The target is the 23S rRNA (guanosine(2251)-2'-O)-methyltransferase RlmB from Alphaproteobacteria, possibly a single domain of it.

Target sequence: MNKPVRNRPRGKQARQSQSRPDGPVWLWGSHAVLAALANPARAHKRLVATENAARRLGLPDAEGLTIREIDRLLPPGAVHQGVALLTAPLEPLALDDLIAAAPARVCILDQVSDPHNLGAIFRSAAAFAFGGIILQTRHSPPVTGTLAKSAAGAVDLVSEVRVVNIARALTALDTAGYHTVGLAGDAELDIGAAVAGRPRVAIALGAEGAGLRPSVAGACHQIARIAMPGPVESLNVSNAAAIAFHETARGAISPQ

Starting minibinder sequence: MKSEREERRERIIDRMQSYLSRIPYLARRLERAGKDPGDDTNRELRRQLGQEILKLARLIERAR

This is the structural model for those sequences.
């Protein structure tokens, strides 16, 4: 009797869902937990801490647990520093609400998918007072877990906006008065020159390697580069973001 | 102070400069992508570049 054919072709891999979690999620680590506790938009379910962490962080009402007990609540390898918070996921802000708030600086991410890079970008955005980060509904990880830890609390400071179509979001920003600038290593214009003197700026970043999709690049006012004198021709996307964000925020660094 | 004519001229120049930023960038990407017309990225680059060139041409024609 012949064996059945076991050759199951690898069809299209199941896309990892990027939809928001249906229920409460764990945050961990001092910065992420403290930022979430200070955010009135969150509904907290459970706060746990070791005795030492509760004392250090000023959390007398935290449920006292041991390190091992906290480990069991969290994914393997979580570096929690003795504190974790079970809380509702944040609702993404609508693009129109972000625009109505009229922040001076926003960022758009075109197919940036690594949670560590996204967390670092959120952290840089918070540092440079960006009002929001605009992501695709699909092809971007949820703002939880690894991303939230990497962001060191910035996900509670910088608004997450989810859109279906990045190019349309850029067009809406342009209509609302934003100067939209896409980053690409082979652009001619320097990022500093592109953003200088602009009161409202939107920075678009693409996937490493592939860069901005052509339709997304076509929706930007300008394409600019970070000029680099050395022999290395590319940066990690989170490092590129930090440099571009610094250039965009230059005027705000010397306040009256 | 600026007249309405000067403001219109400045908007047209700004739009022209925008196309002059995007068109060379798309052209360089297309040059690097090579000549395989069946590649999805190559096809998308050609489509986007063509749209940008047509829009610039229409802007130049109307800017007189």
């Amino acid at each position: 009797m012949n064996k059945p054919v076991r050759n199951r072709p690898r069809g299209k891999q199941a896309r990892q869902s990027q939809s928001r979690p249906d229920g409460p999620v764990w945050l961990w680590g001092s910065h992420a937990v403290l930022a979430a506790l200070a955010n009135p938009a969150r509904a907290h379910k459970r706060l746990v801490a070791t005795e030492n962490a509760a004392r250090r962080l000023g959390l007398p009402d935290a449920e006292g647990l041991t390190i091992r007990e906290i480990d069991r609540l969290l994914p393997p390898g979580a570096v929690h520093q003795g504190v974790a918070l079970l809380t509702a996921p944040l609702e993404p802000l609508a693009l129109d609400d972000l625009i109505a708030a009229a922040p001076a600086r926003v960022c758009i991410l075109d197919q940036v998918s690594d949670p560590h890079n996204l967390g670092a970008i959120f952290r840089s955005a918070a540092a440079f007072a960006f009002g929001g980060i605009i992501l695709q509904t699909r092809h971007s990880p949820p703002v939880t877990g690894t991303l939230a830890k990497s962001a060191a609390g910035a996900v509670d400071l910088v608004s997450e906006v989810r859109v279906v179509n990045i190019a349309r979001a850029l067009t809406a920003l342009d209509t609302a008065g934003y100067h939209t600038v896409g980053l690409a290593g082979d652009a001619e214009l320097d990022i500093g020159a592109a953003v200088a003197g602009r009161p409202r700026v939107a920075i678009a970043l693409g996937a490493e390697g592939a860069g901005l999709r052509p339709s997304v690049a076509g929706a930007c006012h300008q394409i600019a580069r970070i000029a680099m004198p050395g022999p290395v021709e590319s940066l990690n996307v989170s490092n590129a973001a930090a440099i571009a964000f610094h250039e965009t925020a230059r005027g705000a660094i010397s306040p009256q | 102070m600026k007249s309405e004519r000067e403001e219109r001229r400045e908007r047209i120049i700004d739009r022209m400069q925008s196309y002059l930023s995007r068109i060379p960038y798309l052209a360089r990407r297309l040059e690097r992508a090579g000549k395989d017309p069946g590649d999805d990225t190559n096809r998308e680059l050609r489509r986007q570049l063509g749209q940008e060139i047509l829009k610039l041409a229409r802007l130049i024609e109307r800017a007189r």

All structures and effects on binding described here are computed predictions, not laboratory measurements.

## Variant 1: Arg22Lys

Arg22, in the binder's first helix, hydrogen-bonds to the backbone of target Gly218, Cys220 and His221 and rests against Gly218. Its replacement by lysine is favored by the calculation, and the variant becomes the baseline. Lys22 gives up the bond to His221, keeps the others and also packs against Cys220, while binder Asp14 gains a backbone hydrogen bond with His221. A compact ammonium group may fit among these backbone carbonyls better than a broad guanidinium.

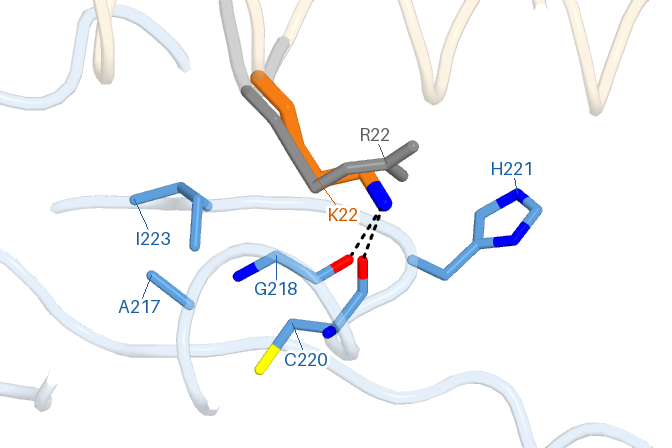
Arg22Lys beside target Gly218, Cys220 and His221, with the old side chain in gray, the new one in orange and target residues in blue. The close-ups each come from a single predicted structure, whose polar contacts are dashed; only those that persist from model to model count as bonds in the text.

## Variant 2: Arg15His/Arg29Glu

Both positions lie in the first helix. Arg15 only grazes target Asp174 and His221, whereas Arg29 hydrogen-bonds to the backbone of target Leu212. The calculation disfavors the pair, and the baseline stands. His15 still brushes His221, but Glu29 loses the backbone bond and puts a negative charge near target Asp186. Repulsion is a plausible cause, although the replacements are not separated.

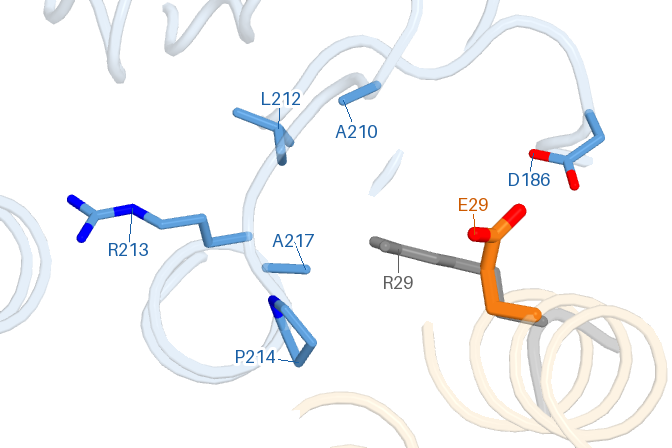
Arg29Glu with target Asp186, Leu212 and Pro214.

## Variant 3: Ser21Thr/Tyr25Lys

Binder Ser21 lies against target Gln222 and hydrogen-bonds to the backbone of Ile223, both in a strand. One helical turn along, Tyr25 covers target Ala184, Asp186 and Ile223. This variant is strongly disfavored and is set aside. No reliable complex is predicted, so new contacts cannot be assigned. Lysine may cover the partly nonpolar patch poorly, or the branched threonine may crowd the strand.

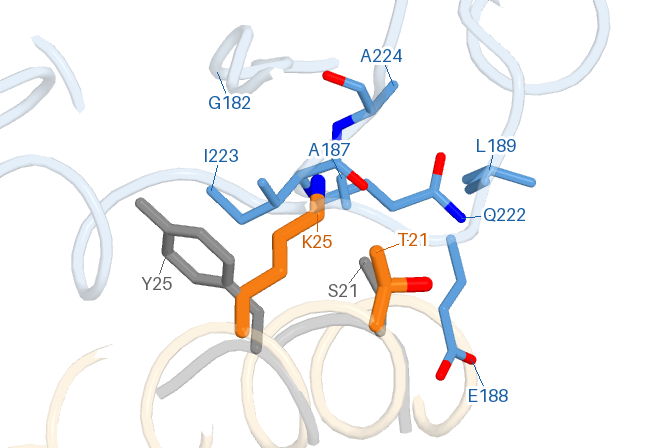
Ser21Thr/Tyr25Lys laid onto the earlier design's pose, near target Glu188, Leu189, Gln222 and Ile223.

## Variant 4: Arg29His

Here binder Arg29, the donor to the backbone of target Leu212, is replaced alone. The calculation is indifferent to the change, so arginine stays. His29 hydrogen-bonds to target Asp186 instead, and binder Tyr25 adds contact with Ala217. One polar interaction appears to compensate for the other.

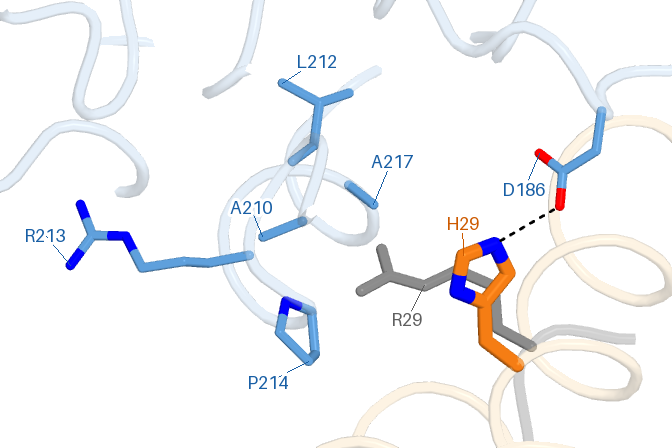
Arg29His with target Asp186, Leu212 and Pro214.

## Variant 5: Glu44Asn

Glu44, in the binder's second helix, leans on Pro214 in a target helix. Asparagine is neither favored nor disfavored, and is not carried forward. Asn44 retains the contact, and binder Gln48 now reaches target Gly218. Since proline offers no charged partner, the carboxylate probably contributes little here.

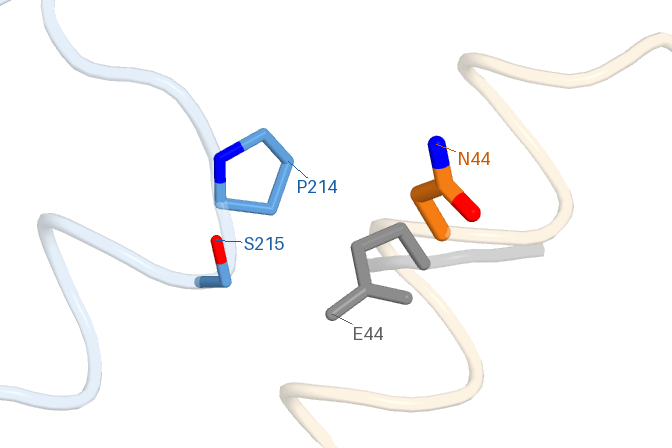
Glu44Asn next to target Pro214 and Ser215.

## Variant 6: Leu45Arg

The neighboring binder residue, Leu45, also packs against target Pro214. Arginine in its place is disfavored by the calculation, leaving the baseline unchanged. Arg45 finds no lasting partner, and binder Leu49 and Glu52 meet Pro214 instead. In the first helix, Asp14 loses its salt bridge to target Arg198 and its backbone bond with His221, and Ser21 leaves Gln222. These scattered changes suggest that the binder shifts when a charged side chain replaces a hydrophobic contact with the proline ring.

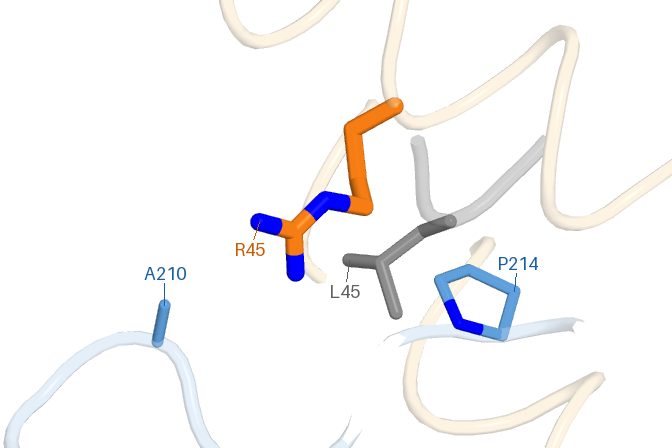
Leu45Arg near target Ala210 and Pro214, with the old binder laid onto the new pose.

## Variant 7: Glu44Lys

This replacement reverses the charge of binder Glu44, which touches target Pro214. The result is about level with the baseline, and glutamate is retained. Lys44 still contacts the proline, and binder Gln48 again picks up Gly218. With acidic, neutral and basic residues performing alike, the contact seems insensitive to charge.

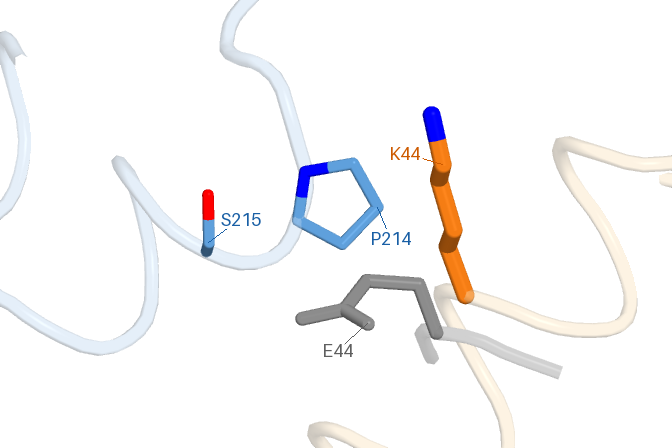
Glu44Lys next to target Pro214 and Ser215.

## Variant 8: Arg29Pro

Proline takes the place of binder Arg29, the first-helix residue that reaches the backbone of target Leu212. The calculation strongly disfavors it, and the variant is dropped. The binder has no dependable predicted placement. Proline lacks both a side-chain donor and the amide hydrogen needed within a helix, so it may distort the segment that also presents Tyr25, Arg28 and Arg32.

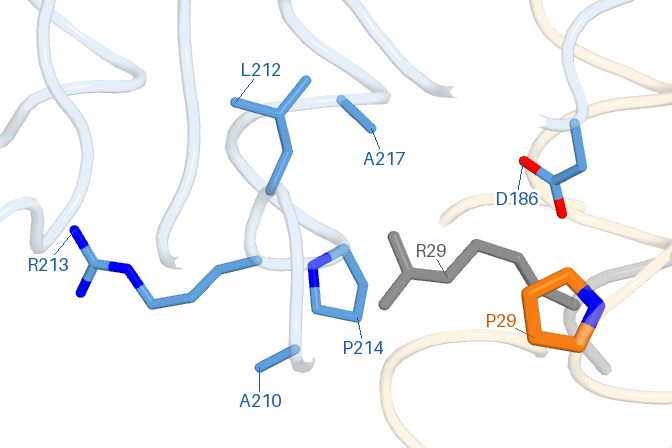
Arg29Pro laid onto the earlier design's pose, near target Asp186, Leu212 and Pro214.

## Variant 9: Tyr25Ile

Binder Tyr25, which lies over target Ala184, Asp186 and Ile223, is exchanged for isoleucine. This single replacement is strongly disfavored, and tyrosine remains. Again no trustworthy complex emerges. Hydrophobicity alone is evidently insufficient: a short, β-branched side chain probably cannot span the surface covered by a flat ring.

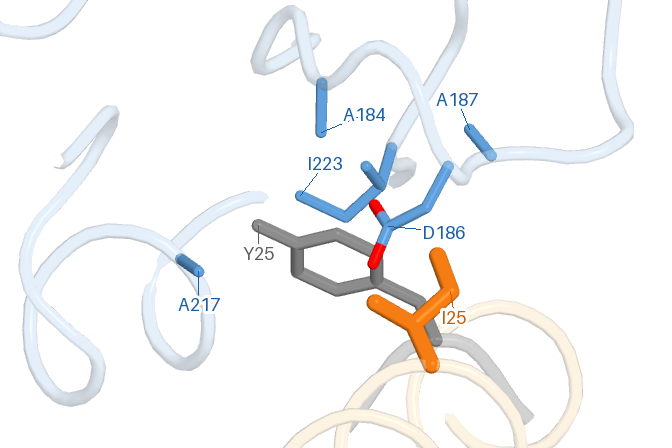
Tyr25Ile with target Ala184, Asp186, Ala217 and Ile223.

## Variant 10: Tyr19Ala

Tyr19 belongs to the binder's first helix but has no persistent contact with the target. Shortening it to alanine is favored by the calculation, giving a new baseline. Ala19 makes no lasting contact either. Elsewhere, binder Ser21 gains packing against target Leu189, Pro24 against Glu188 and Tyr25 against Ala217. Binder Asp14 loses its backbone bond with His221, Lys22 its packing on Cys220 and Gln48 its packing on Pro214. The contacts do not clearly explain the gain, though alanine may stabilize the helix or let it settle differently.

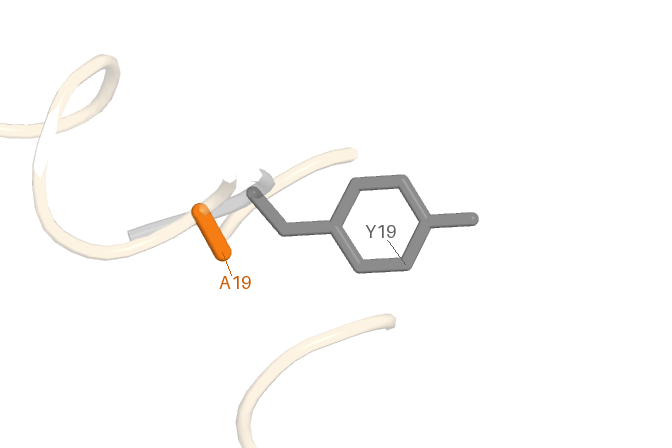
Tyr19Ala, with no target residue near enough to be drawn.

## Variant 11: Asp14Phe/Arg29Ile

In the baseline, binder Asp14 forms a salt bridge with target Arg198 and both touches and hydrogen-bonds to His221. Arg29 bonds to the backbone of target Leu212. Making both positions hydrophobic is strongly disfavored, and neither replacement is kept. The prediction yields no credible binding arrangement. Neither new side chain can form the former polar bonds, which may remove anchors at both ends of the interface, but their separate costs are unknown.

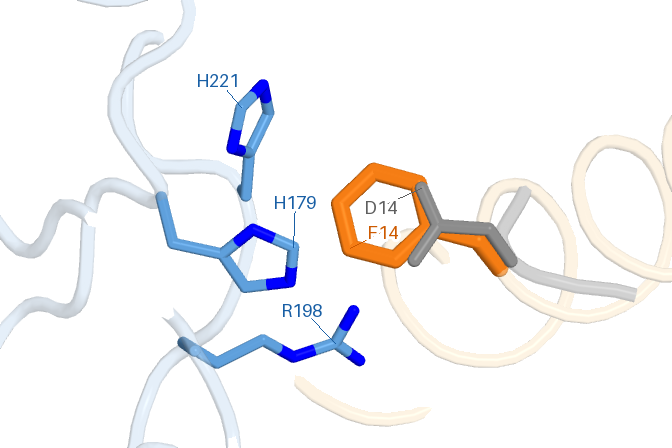
Asp14Phe with target His179, Arg198 and His221.

## Variant 12: Ser21Asn/Leu26Phe

Binder Ser21 now packs against target Leu189 and Gln222 and hydrogen-bonds to the backbone of Ile223. Leu26, on the same binder helix, has no consistent target contact. The calculation favors this pair, and both replacements enter the baseline.

Asn21 keeps the contacts with Gln222 and Ile223 but not Leu189, while Phe26 reaches target Ala217 and Gly218. Binder Lys22 and Gln48 recover their packing on Cys220 and Pro214, respectively. Binder Pro24 stops packing on Glu188 and Arg28 on Asp186, and Gln48 loses a bond to the Pro214 backbone. Alanine and glycine leave a helix surface open to a flat ring, making Phe26 a plausible contributor, but its effect cannot be separated from that of Asn21.

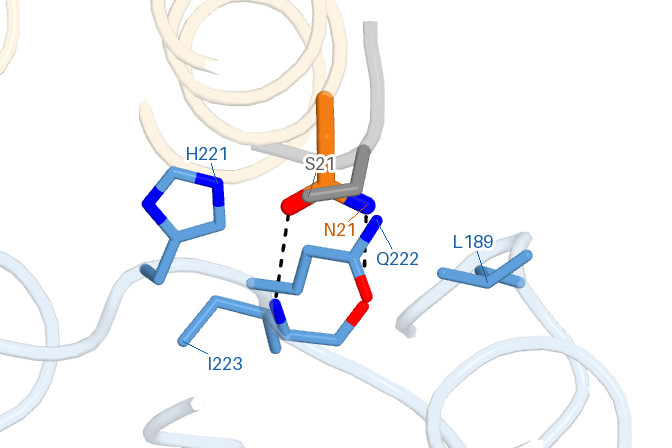
Ser21Asn with target Leu189, His221, Gln222 and Ile223.

## Variant 13: Tyr25Phe

This replacement removes the hydroxyl from binder Tyr25, which currently contacts target Ala184, Asp186, Ala217 and Ile223. The calculation shows no clear preference, so the baseline keeps tyrosine. Phe25 packs only on Ala184 and Ile223. Binder Arg29 trades its bond to Leu212 for a salt bridge with Asp186, and Gln48 touches target Ser215. Set beside the isoleucine result, this suggests that the ring matters more than the hydroxyl.

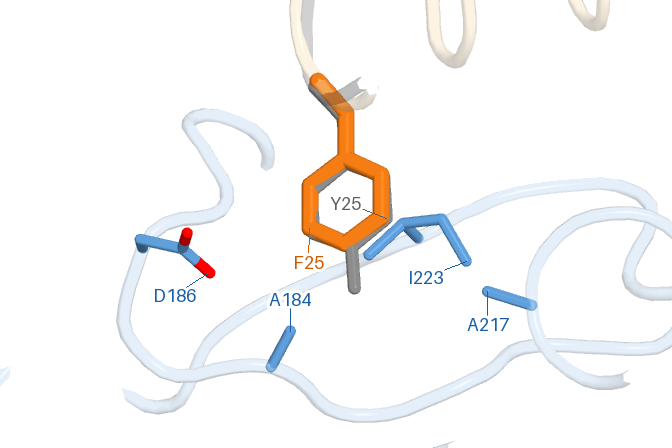
Tyr25Phe with target Ala184, Asp186, Ala217 and Ile223.

## Variant 14: Leu45Tyr

Binder Leu45, in contact with target Pro214, is enlarged to tyrosine. The effect is essentially neutral, and the replacement is not adopted. Tyr45 preserves the contact, while binder Arg29 again moves from the Leu212 backbone to a salt bridge with Asp186. An aromatic face appears to serve the proline ring about as well as leucine, which arginine does not.

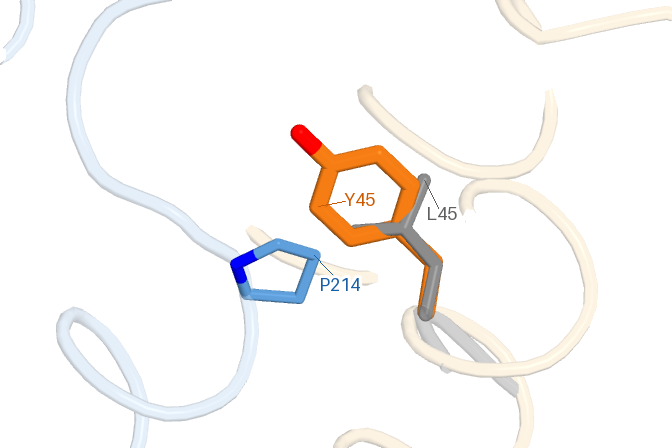
Leu45Tyr against target Pro214.

## Variant 15: Tyr25Leu/Leu45Phe

Binder Tyr25 spans target Ala184, Asp186, Ala217 and Ile223, and Leu45 rests on target Pro214. The combined replacement is disfavored by the calculation and is discarded. Phe45 stays on the proline, but Leu25 reaches only Asp186 and Ile223. Binder Arg15 gains a salt bridge to Asp174 along with packing and a hydrogen bond to His221, whereas Lys22 loses its packing on Cys220 and Arg29 its bond to Leu212. Because position 45 tolerates tyrosine, loss of the ring at position 25 is the likelier cause, though this variant does not isolate it.

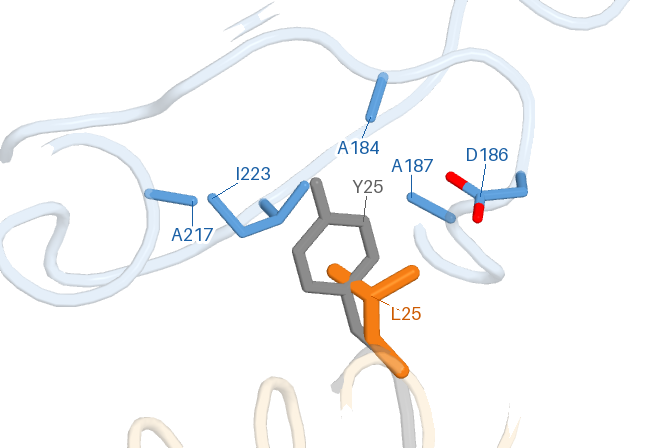
Tyr25Leu with target Ala184, Asp186, Ala217 and Ile223.

## Variant 16: Arg29His

Histidine is tried at binder position 29 in the updated baseline, where arginine still bonds to the backbone of target Leu212. Once more it is neither favored nor disfavored, and arginine is kept. His29 again hydrogen-bonds to Asp186, and binder Gln48 loses contact with Pro214. The repeated result supports the inference that either target partner can satisfy this position.

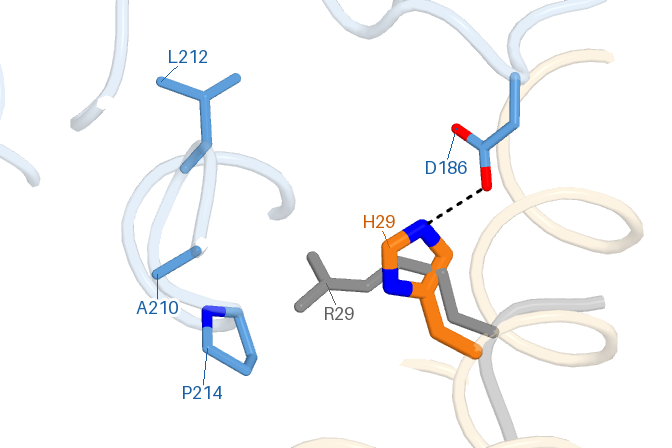
Arg29His with target Asp186, Ala210, Leu212 and Pro214.

## The resulting design and its interface

The best design overall is variant 12, which carries Tyr19Ala/Ser21Asn/Arg22Lys/Leu26Phe. The calculation strongly favors it over the starting design and predicts its interface with confidence.

Final sequence: MKSEREERRERIIDRMQSALNKIPYFARRLERAGKDPGDDTNRELRRQLGQEILKLARLIERAR

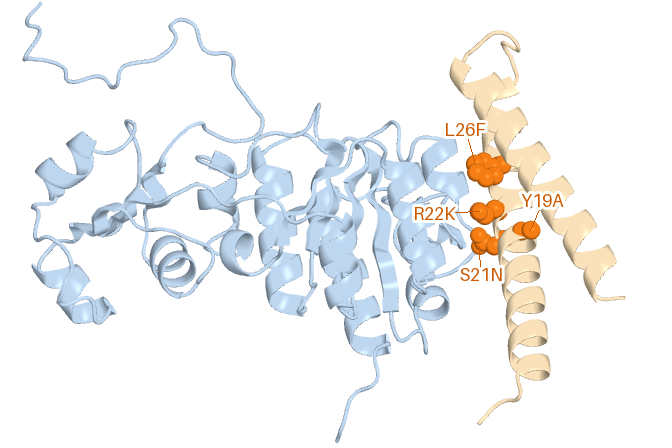
The whole final complex, with the target in pale blue, the binder in pale orange and side chains that differ from the start as orange spheres.

The predictions favor a binder whose first helix presents an aromatic center flanked by polar anchors. Position 25 needs tyrosine or phenylalanine over target Ala184 and Ile223. Lysine is preferred to arginine at position 22, against the backbone of target Gly218 and Cys220. Asn21, bonded to the Ile223 backbone, and Phe26, lying on Ala217 and Gly218, are favored as a pair. Alanine is preferred to tyrosine at position 19, outside the direct interface.

At one end of this surface, binder Asp14 pairs with target Arg198, and both Asp14 and Ser18 bond to His221. At the other, binder Arg28 and Arg32 form salt bridges with target Glu188 and Asp186, respectively, although these arginines and Ser18 are never varied. Position 29 accepts arginine or histidine, donors able to engage Leu212 or Asp186. The second helix meets target Pro214 through positions 44, 45 and 48, with leucine or tyrosine suiting position 45 and charge mattering little at position 44.

The predictions argue against isoleucine at position 25, proline at position 29 and arginine at position 45. On the weaker evidence of paired replacements, they also discourage lysine or leucine at position 25, an acidic residue facing target Asp186, and hydrophobic side chains in place of the polar anchors at positions 14 and 29.